# Substitutions in a minibinder against a Lachnospiraceae DUF5082 protein

The target is a DUF5082 domain-containing protein from Lachnospiraceae, and the sequence here may be just one domain of it. The site is mostly helical, mixing acidic side chains with aromatic and aliphatic ones, and takes in a short stretch of loop.

Target sequence: MADLSTKDYKRFVDGIKEQYNNLLTEKETQLKNVEEDDKKLHDNICCKWAEYDMFCELYGITSQKAENVSDEIGKLIQEYDKEDNQTKIDNLKREIEWLKSKVQI

Starting minibinder, 91 residues: MSERPRGYLVLLIERDEEGRERALYPEAIRNERFIEDRARELREVAAESNAEPVVIPLGPDVDLEELRERVRAAGASEEYMAALDRQLRFL

Co-folded model of the target and the binder:
Amino acid sequence: MADLSTKDYKRFVDGIKEQYNNLLTEKETQLKNVEEDDKKLHDNICCKWAEYDMFCELYGITSQKAENVSDEIGKLIQEYDKEDNQTKIDNLKREIEWLKSKVQI
Amino acid sequence: MSERPRGYLVLLIERDEEGRERALYPEAIRNERFIEDRARELREVAAESNAEPVVIPLGPDVDLEELRERVRAAGASEEYMAALDRQLRFL
């Protein structure tokens, strides 16, 4: 009787922790994906700036090559702002820390 | 969250012997995340010249037309002004 009651309580607690662990795994996967997306956009913009510097030096700041890359950079920064991946990352990290605190109990 | 500027004007500024400044590269960057990295990169671009990146935060109430006229009055070439106008479109 006491052992069955103790075993039933342990199963209940383990079930709750399993639910939190499943959510934690989901959030960690989301974080990894958003971090990869953020890095891709960021790295693409940095590559375009290197290209812009090269075209400005070789062809001048009003050259068509420099103008086209400058326009691309502007549009990429607008896309980066629209995605707002840094805010998504911050929120996911906060949620993950909360979940970790619950499963350590 | 923040009281964010409308954007940042990033200039590569060259000084002559008399201390007069001439801007070489106009850039307008909306997102603060890129400013420190871009300024560092411009410092490397200018490593062999008497030029330095200058970052000017633009307040949310900035009058872009007045900014343009101040830059022109400071001696900016028409070529530079054309480049500046393209940059300001993204703020």

Every structure and every effect on binding below comes from computation, with no experiment behind it. Each candidate carries substitutions in the binder, and is built from and compared with the best design so far.

## Strand 2 and the helical contacts

The first candidate combines p.Tyr25Arg, p.Glu41Asn and p.Leu42Phe. Binder Tyr25, on strand 2, hydrogen-bonds to the backbone of target Asp53 and rests against target Cys56 and Ile61. On helix 1, Glu41 sits near the like-charged Asp53, while Leu42 has no steady target contact. Following these substitutions, the binder is predicted to bind about as strongly as before, so none is kept. Arg25 forms a salt bridge to target Asp53, while Asn41 and Phe42 only graze the target. The charges look better matched, yet the combination gains nothing.

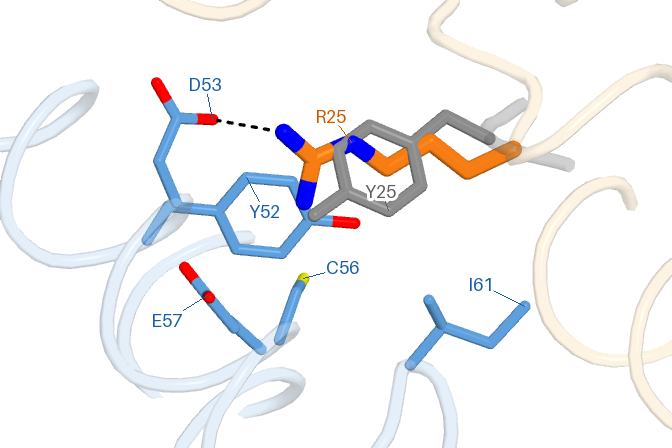
Binder p.Tyr25Arg near target Asp53, Cys56 and Ile61, with the old side chain gray, the new one orange and target residues blue. Each close-up shows one of several predicted models, with close polar atoms joined by dashes; only those that persist from model to model count as bonds in the text.

Next come p.Phe34Tyr, p.Glu41Leu and p.Phe90Leu. Phe34, on helix 1, nestles among target His42, Ile45, Trp49 and Tyr80. Glu41 neighbors target Asp53, and Phe90, on helix 3, covers target Asp71, Gly74 and Gln78. Introduced into this binder, the set is a large setback for predicted binding, and no reliable bound arrangement emerges. Burying a hydroxyl at position 34 may be costly, as may losing the ring at 90.

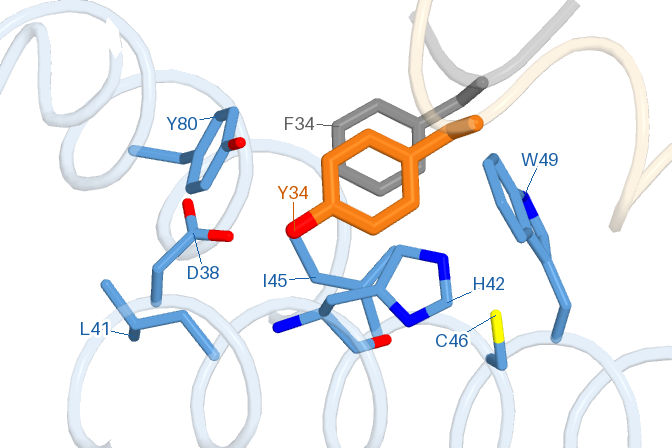
Binder p.Phe34Tyr among target His42, Ile45, Trp49 and Tyr80.

Another candidate carries p.Ile29Leu, p.Asn31His and p.Ala83Ser. Strand residue Ile29 touches target Trp49, loop residue Asn31 hydrogen-bonds to target Asp81, and Ala83 on helix 3 meets target Ile61. In their presence, modelled binding appears greatly diminished. The binder cannot be placed with confidence. These modest changes in shape and polarity may disturb a close fit, but none can be blamed individually.

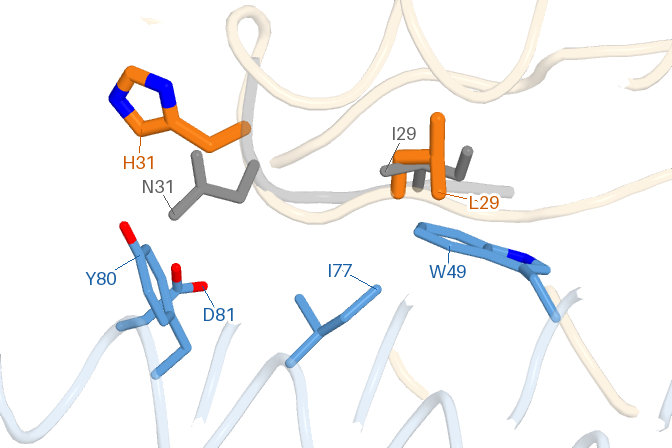
Binder p.Asn31His and p.Ile29Leu, overlaid on the earlier pose, near target Trp49, Tyr80 and Asp81.

Within helix 1, p.Arg33Met, p.Phe34Lys and p.Glu41Arg come together. Arg33 pairs with target Asp38 and hydrogen-bonds to target Tyr80, Phe34 occupies the patch around target Trp49, and Glu41 lies by target Asp53. Incorporating them is expected to reduce affinity sharply. The resulting complex is uncertain. Losing a salt bridge while putting a charge into a hydrophobic patch is a plausible cause.

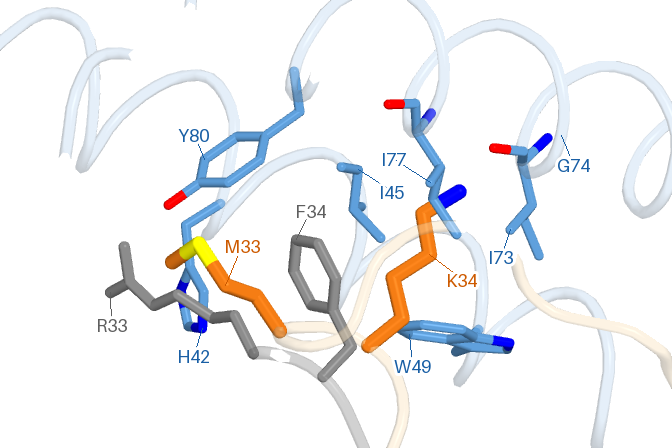
Binder p.Phe34Lys and p.Arg33Met, overlaid on the earlier pose, near target His42, Trp49 and Tyr80.

## The loop before helix 1, and strand 1

On its own, p.Arg30Glu reverses the charge of a loop residue that forms a salt bridge with target Asp81. Following this substitution, the binder is predicted to bind much more weakly. There is no dependable pose to inspect, but an attraction has probably become a repulsion between carboxylates.

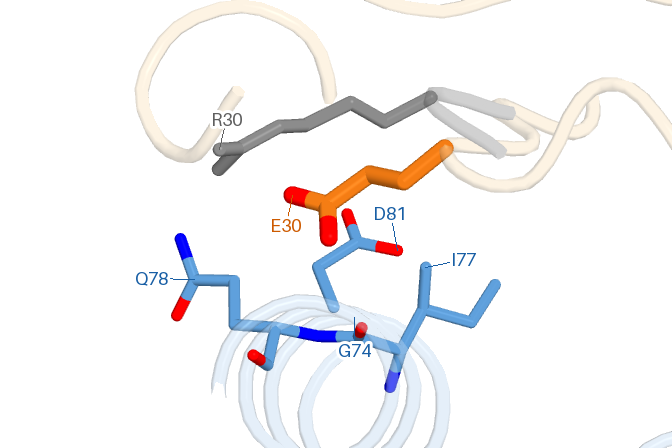
Binder p.Arg30Glu, overlaid on the earlier pose, near target Gln78 and Asp81.

On strand 1, p.Leu9Ala shortens a side chain with no steady target contact. Introduced into this binder, it is a major setback for computed binding, and the docking becomes unclear. Interface contacts do not explain this. Leu9 may support the binder's own fold.

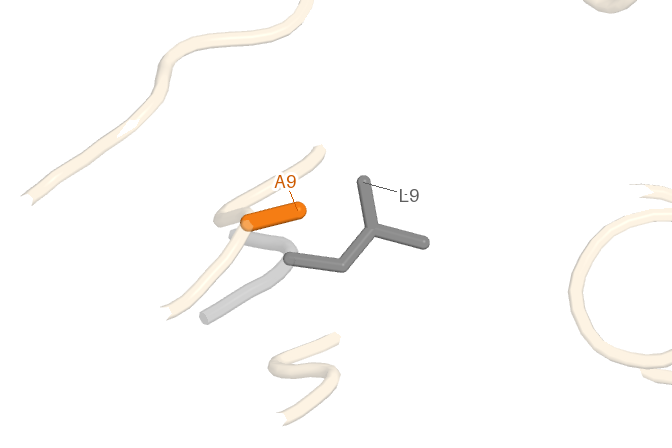
Binder p.Leu9Ala, overlaid on the earlier pose, with no target residue close enough to draw.

## Around target Trp49, Asp53 and Ile61

The next candidate has p.Glu27Val, p.Phe34Arg and p.Gln87Glu. Glu27, on strand 2, sits near target Asp53, Phe34 lies against target Trp49 and its neighbors, and Gln87, on helix 3, hydrogen-bonds to target Ser70. With these present, predicted binding appears severely diminished, and no trustworthy pose remains. Any relief from removing Glu27's charge is presumably outweighed by arginine in the hydrophobic patch, a new acid facing an acidic target, or both.

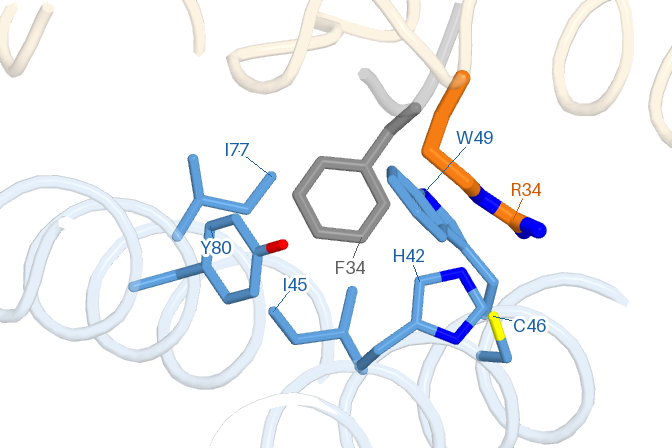
Binder p.Phe34Arg, overlaid on the earlier pose, among target Ile45, Trp49 and Tyr80.

Now p.Tyr25Arg comes alone, replacing the tyrosine that touches target Cys56, Ile61 and the Asp53 backbone. Incorporating it is expected to boost affinity greatly, and this becomes the best design so far. Arg25 keeps the Cys56 and Ile61 contacts and forms a salt bridge with Asp53, while binder Arg86 gains one with target Asp71. Arginine likely suits this spot because its aliphatic stem can pack while its tip pairs with the acid. In the first candidate, p.Glu41Asn, p.Leu42Phe or both apparently cancel this benefit.

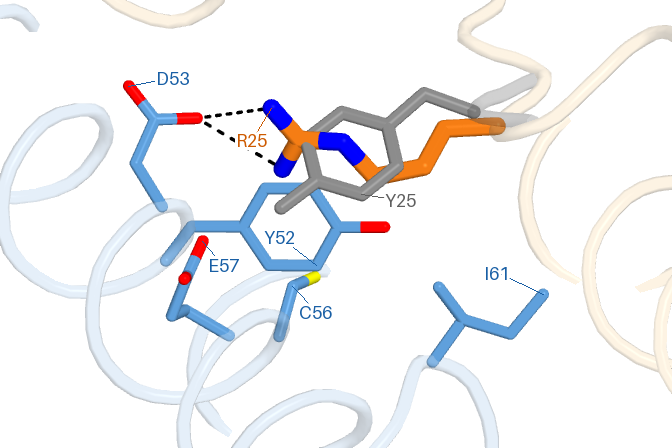
Binder p.Tyr25Arg beside target Asp53, Cys56 and Ile61.

With Arg25 in place, p.Ala83Gln enlarges the helix 3 residue that sits against target Ile61. Following this substitution, the binder is predicted to bind far more weakly. Gln83 merely brushes target Tyr52, Ile61, Glu67 and Ser70, suggesting that a long polar side chain cannot reproduce the methyl group's close fit.

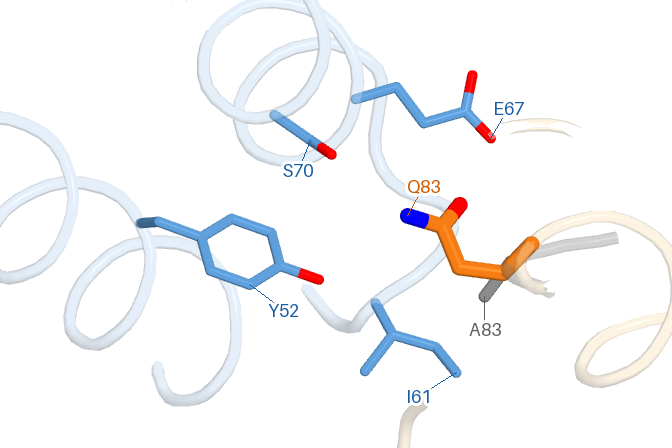
Binder p.Ala83Gln near target Tyr52, Ile61, Glu67 and Ser70.

Back on strand 2, p.Arg25Trp replaces the arginine that pairs with target Asp53 and leans on target Cys56 and Ile61. Introduced here, it is a setback for predicted binding. Trp25 makes only glancing contact with target Tyr52, Asp53 and Cys56. Both aromatics tried here trail arginine, which points to charge and flexibility mattering more than ring surface.

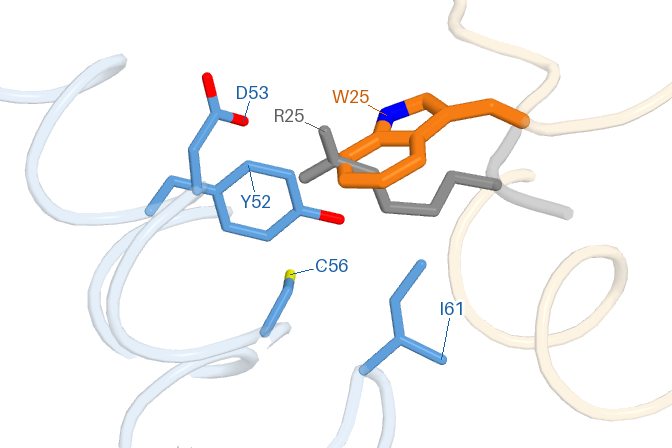
Binder p.Arg25Trp near target Tyr52, Asp53, Cys56 and Ile61.

## Position 41 and the ends of helix 3

One candidate joins p.Pro26Leu, p.Glu41His and p.Phe90Gly. In the best design so far, Pro26 grazes target Tyr52, Glu41 grazes target Cys46 and Trp49, and Phe90 lies over target Asp71 and Gly74. In the presence of these substitutions, modelled binding appears much diminished. Leu26 reaches target Ile61 and makes a backbone hydrogen bond with Tyr52, and His41 skims target Asp53. Gly90 has no lasting contact, and binder Arg30 loses its salt bridge. Removing the ring, and putting a flexible glycine in a helix, may cost more than the new contacts return.

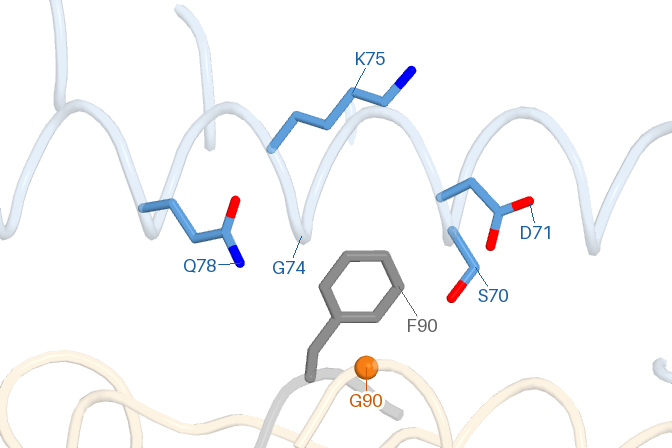
Binder p.Phe90Gly opposite target Asp71, Gly74 and Gln78.

Another combines p.Glu41Gln, p.Glu79Asp and p.Phe90Tyr. Glu41 and Phe90 start with those same contacts, and Glu79, on helix 3, touches target Thr62. Incorporating the set is predicted to boost affinity, so all three join Arg25 in the best design so far. Gln41 hydrogen-bonds to the backbone of target Cys46, and Asp79 stays against Thr62. Tyr90 hydrogen-bonds to target Asp71 and spreads over target Gly74, Lys75 and Gln78. The new hydrogen bonds and the loss of a negative charge could each help, though their shares cannot be separated.

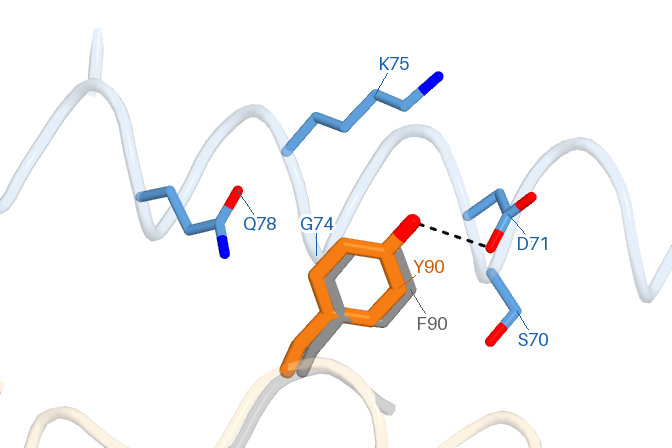
Binder p.Phe90Tyr opposite target Asp71, Gly74, Lys75 and Gln78.

## The target loop and nearby acids

Next are p.Leu24Lys, p.Arg30Met and p.Arg38Phe. Leu24 lightly touches target Ile61, Arg30 pairs with target Asp81, and Arg38, on helix 1, lies along target Trp49 while pairing with target Asp53. Following these substitutions, the binder is predicted to bind much more weakly, and its placement is unresolved. Losing the arginines' salt bridges is the likely cost.

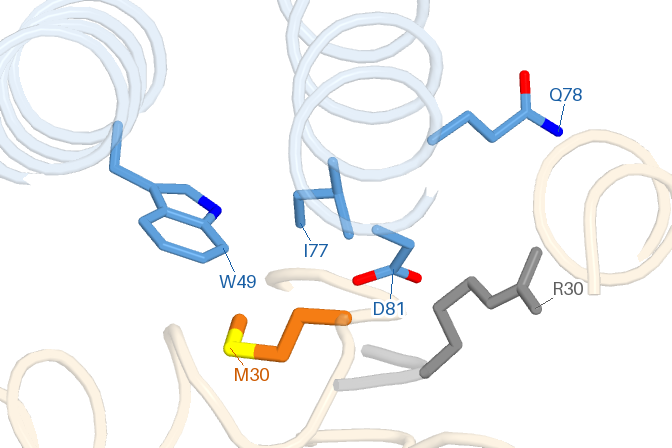
Binder p.Arg30Met, overlaid on the earlier pose, near target Ile77, Gln78 and Asp81.

With p.Asp79Leu, the acid resting on target Thr62 becomes hydrophobic. Introduced into this binder, it is a setback for computed binding. Leu79 still meets Thr62, and binder Arg33 gains a hydrogen bond to target Gln86, but binder Arg25 loses its packing against target Asp53, Cys56 and Ile61. These distant changes suggest that the whole binder shifts.

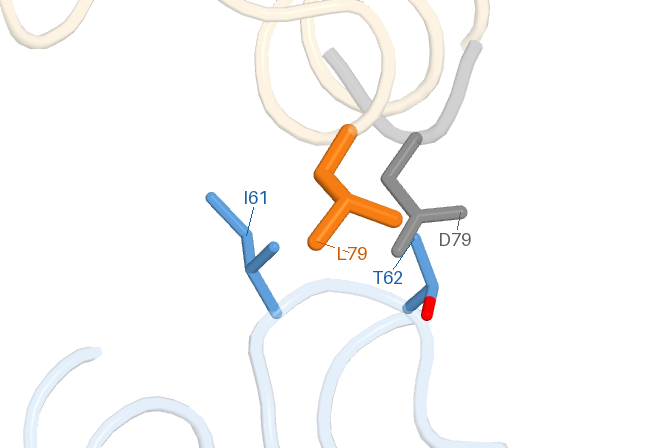
Binder p.Asp79Leu beside target Ile61 and Thr62.

A further candidate brings p.Glu27Asn, p.Val45Ile and p.Tyr80Phe. Glu27 touches target Tyr52 near target Asp53, Val45 rests on that aspartate, and the binder's own Tyr80 brushes target Ile61. In their presence, predicted binding appears essentially unaffected, and they are not retained. Asn27 only skims target Trp49 and Tyr52, while binder Ile45 and Phe80 keep their predecessors' contacts. Reduced repulsion may be offset by losses elsewhere, including binder Arg89's salt bridge to target Asp71.

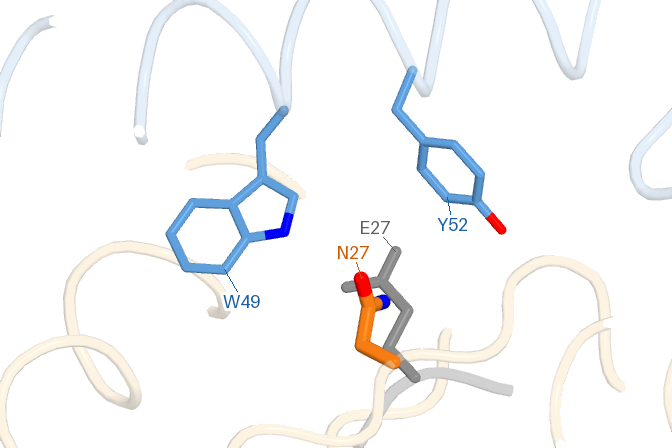
Binder p.Glu27Asn near target Trp49 and Tyr52.

Taken alone, p.Tyr80Phe removes a hydroxyl from the helix 3 ring that just reaches target Ile61. Incorporating it is not expected to alter affinity appreciably, so tyrosine stays. Phe80 makes the same faint contact, implying that the hydroxyl contributes little.

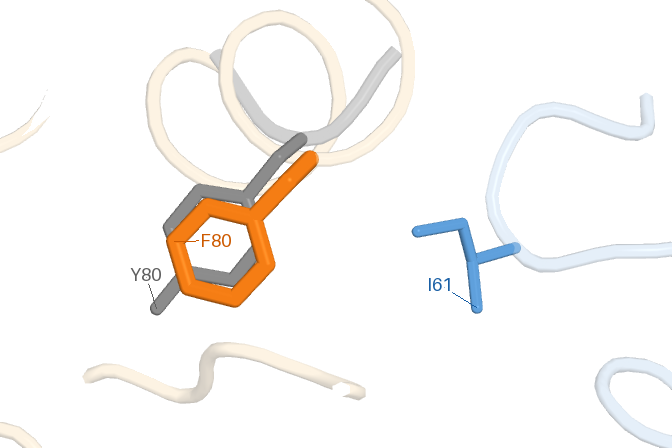
Binder p.Tyr80Phe beside target Ile61.

## Charged side chains on helices 1 and 3

Then come p.Glu27Leu, p.Gln41Met and p.Arg89Glu. Glu27 lies against target Tyr52, Gln41 hydrogen-bonds to the target's Cys46 backbone, and Arg89 pairs with target Asp71. Following these substitutions, the binder is predicted to bind far more weakly. Leu27 and Met41 both settle against target Trp49, but the hydrogen bond is gone, Glu89 has no steady partner, and binder Arg25 loses its packing. Extra hydrophobic contact apparently does not make up for these losses.

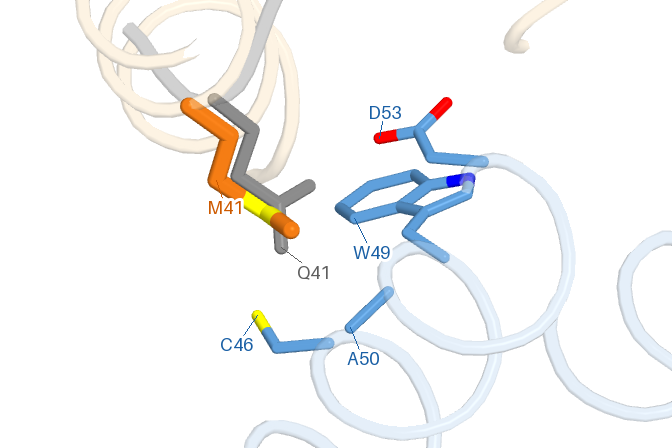
Binder p.Gln41Met near target Cys46, Trp49 and Ala50.

The single substitution p.Arg38Trp replaces the arginine spanning target Trp49 and Asp53. Introduced into this binder, it is a severe setback for predicted binding, leaving no well-defined complex. Arginine can lie against an aromatic ring while pairing with an acid, whereas tryptophan cannot make the salt bridge and may be too bulky.

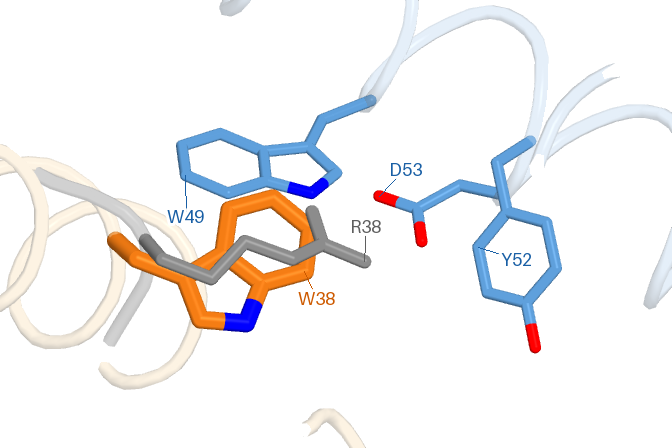
Binder p.Arg38Trp near target Trp49, Tyr52 and Asp53.

Another candidate carries p.Arg4Glu, p.Arg33Pro and p.Tyr90Arg. Loop residue Arg4 has no regular target contact, Arg33 engages target Asp38, His42 and Tyr80, and Tyr90 covers the target helix from Asp71 to Gln78. In their presence, modelled binding appears greatly diminished, and the binder's position is uncertain. Proline removes a salt bridge and may distort helix 1, though losing the ring at 90 could matter too.

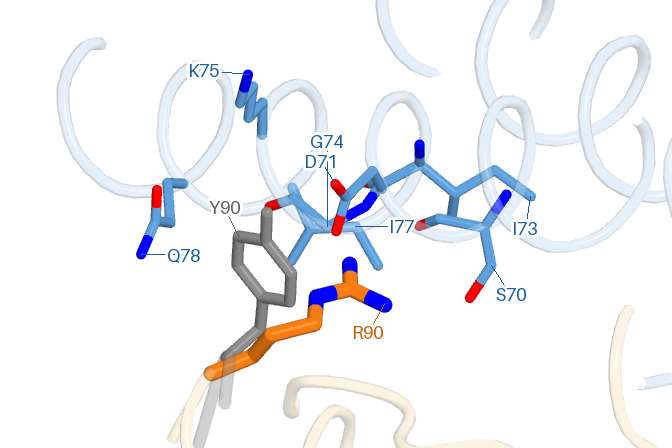
Binder p.Tyr90Arg, overlaid on the earlier pose, opposite target Asp71, Gly74 and Gln78.

## The whole interface

The best design overall carries p.Tyr25Arg, p.Glu41Gln, p.Glu79Asp and p.Phe90Tyr. It is predicted to bind far better than the starting design, and its interface is modelled with confidence.

Final sequence: MSERPRGYLVLLIERDEEGRERALRPEAIRNERFIEDRARQLREVAAESNAEPVVIPLGPDVDLEELRERVRAAGASEDYMAALDRQLRYL

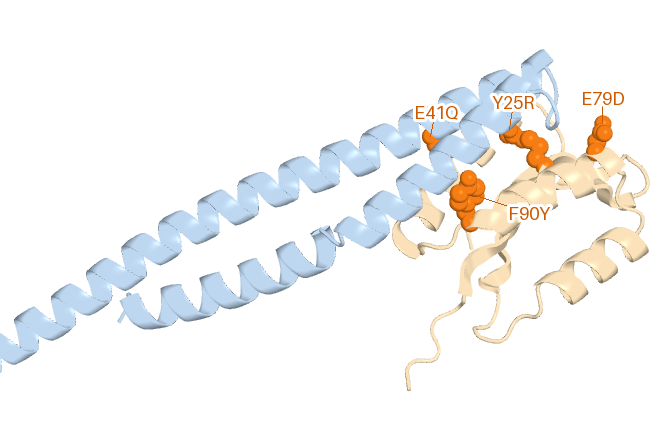
The final complex, with the target pale blue, the binder pale orange and side chains that differ from the start as orange spheres.

The predictions favor a binder that meets this target's acids with arginines: Arg25 and Arg38 at target Asp53, Arg30 at target Asp81, Arg33 at target Asp38, Arg86 at target Glu67 and Arg89 at target Asp71. Single substitutions support positions 25, 30 and 38, while the rest are inferred from contacts or combined changes.

Between those charges, the favored design has Phe34 and Ile29 against the hydrophobic patch around target Trp49, a small Ala83 against target Ile61, and an aromatic ring at 90 over the space left by target Gly74. Binder Asn31, Gln41, Gln87 and Tyr90 supply hydrogen bonds, and aspartate fares better than leucine at 79. Binder position 80 accepts either tyrosine or phenylalanine.

The predictions argue against swapping the paired arginines for acids or bulky aromatics, enlarging Ala83 to glutamine, or trimming Leu9, even though it has no steady target contact. Less directly, because the evidence comes from combined substitutions, they also disfavor added polarity at binder position 34 and loss of the ring at 90.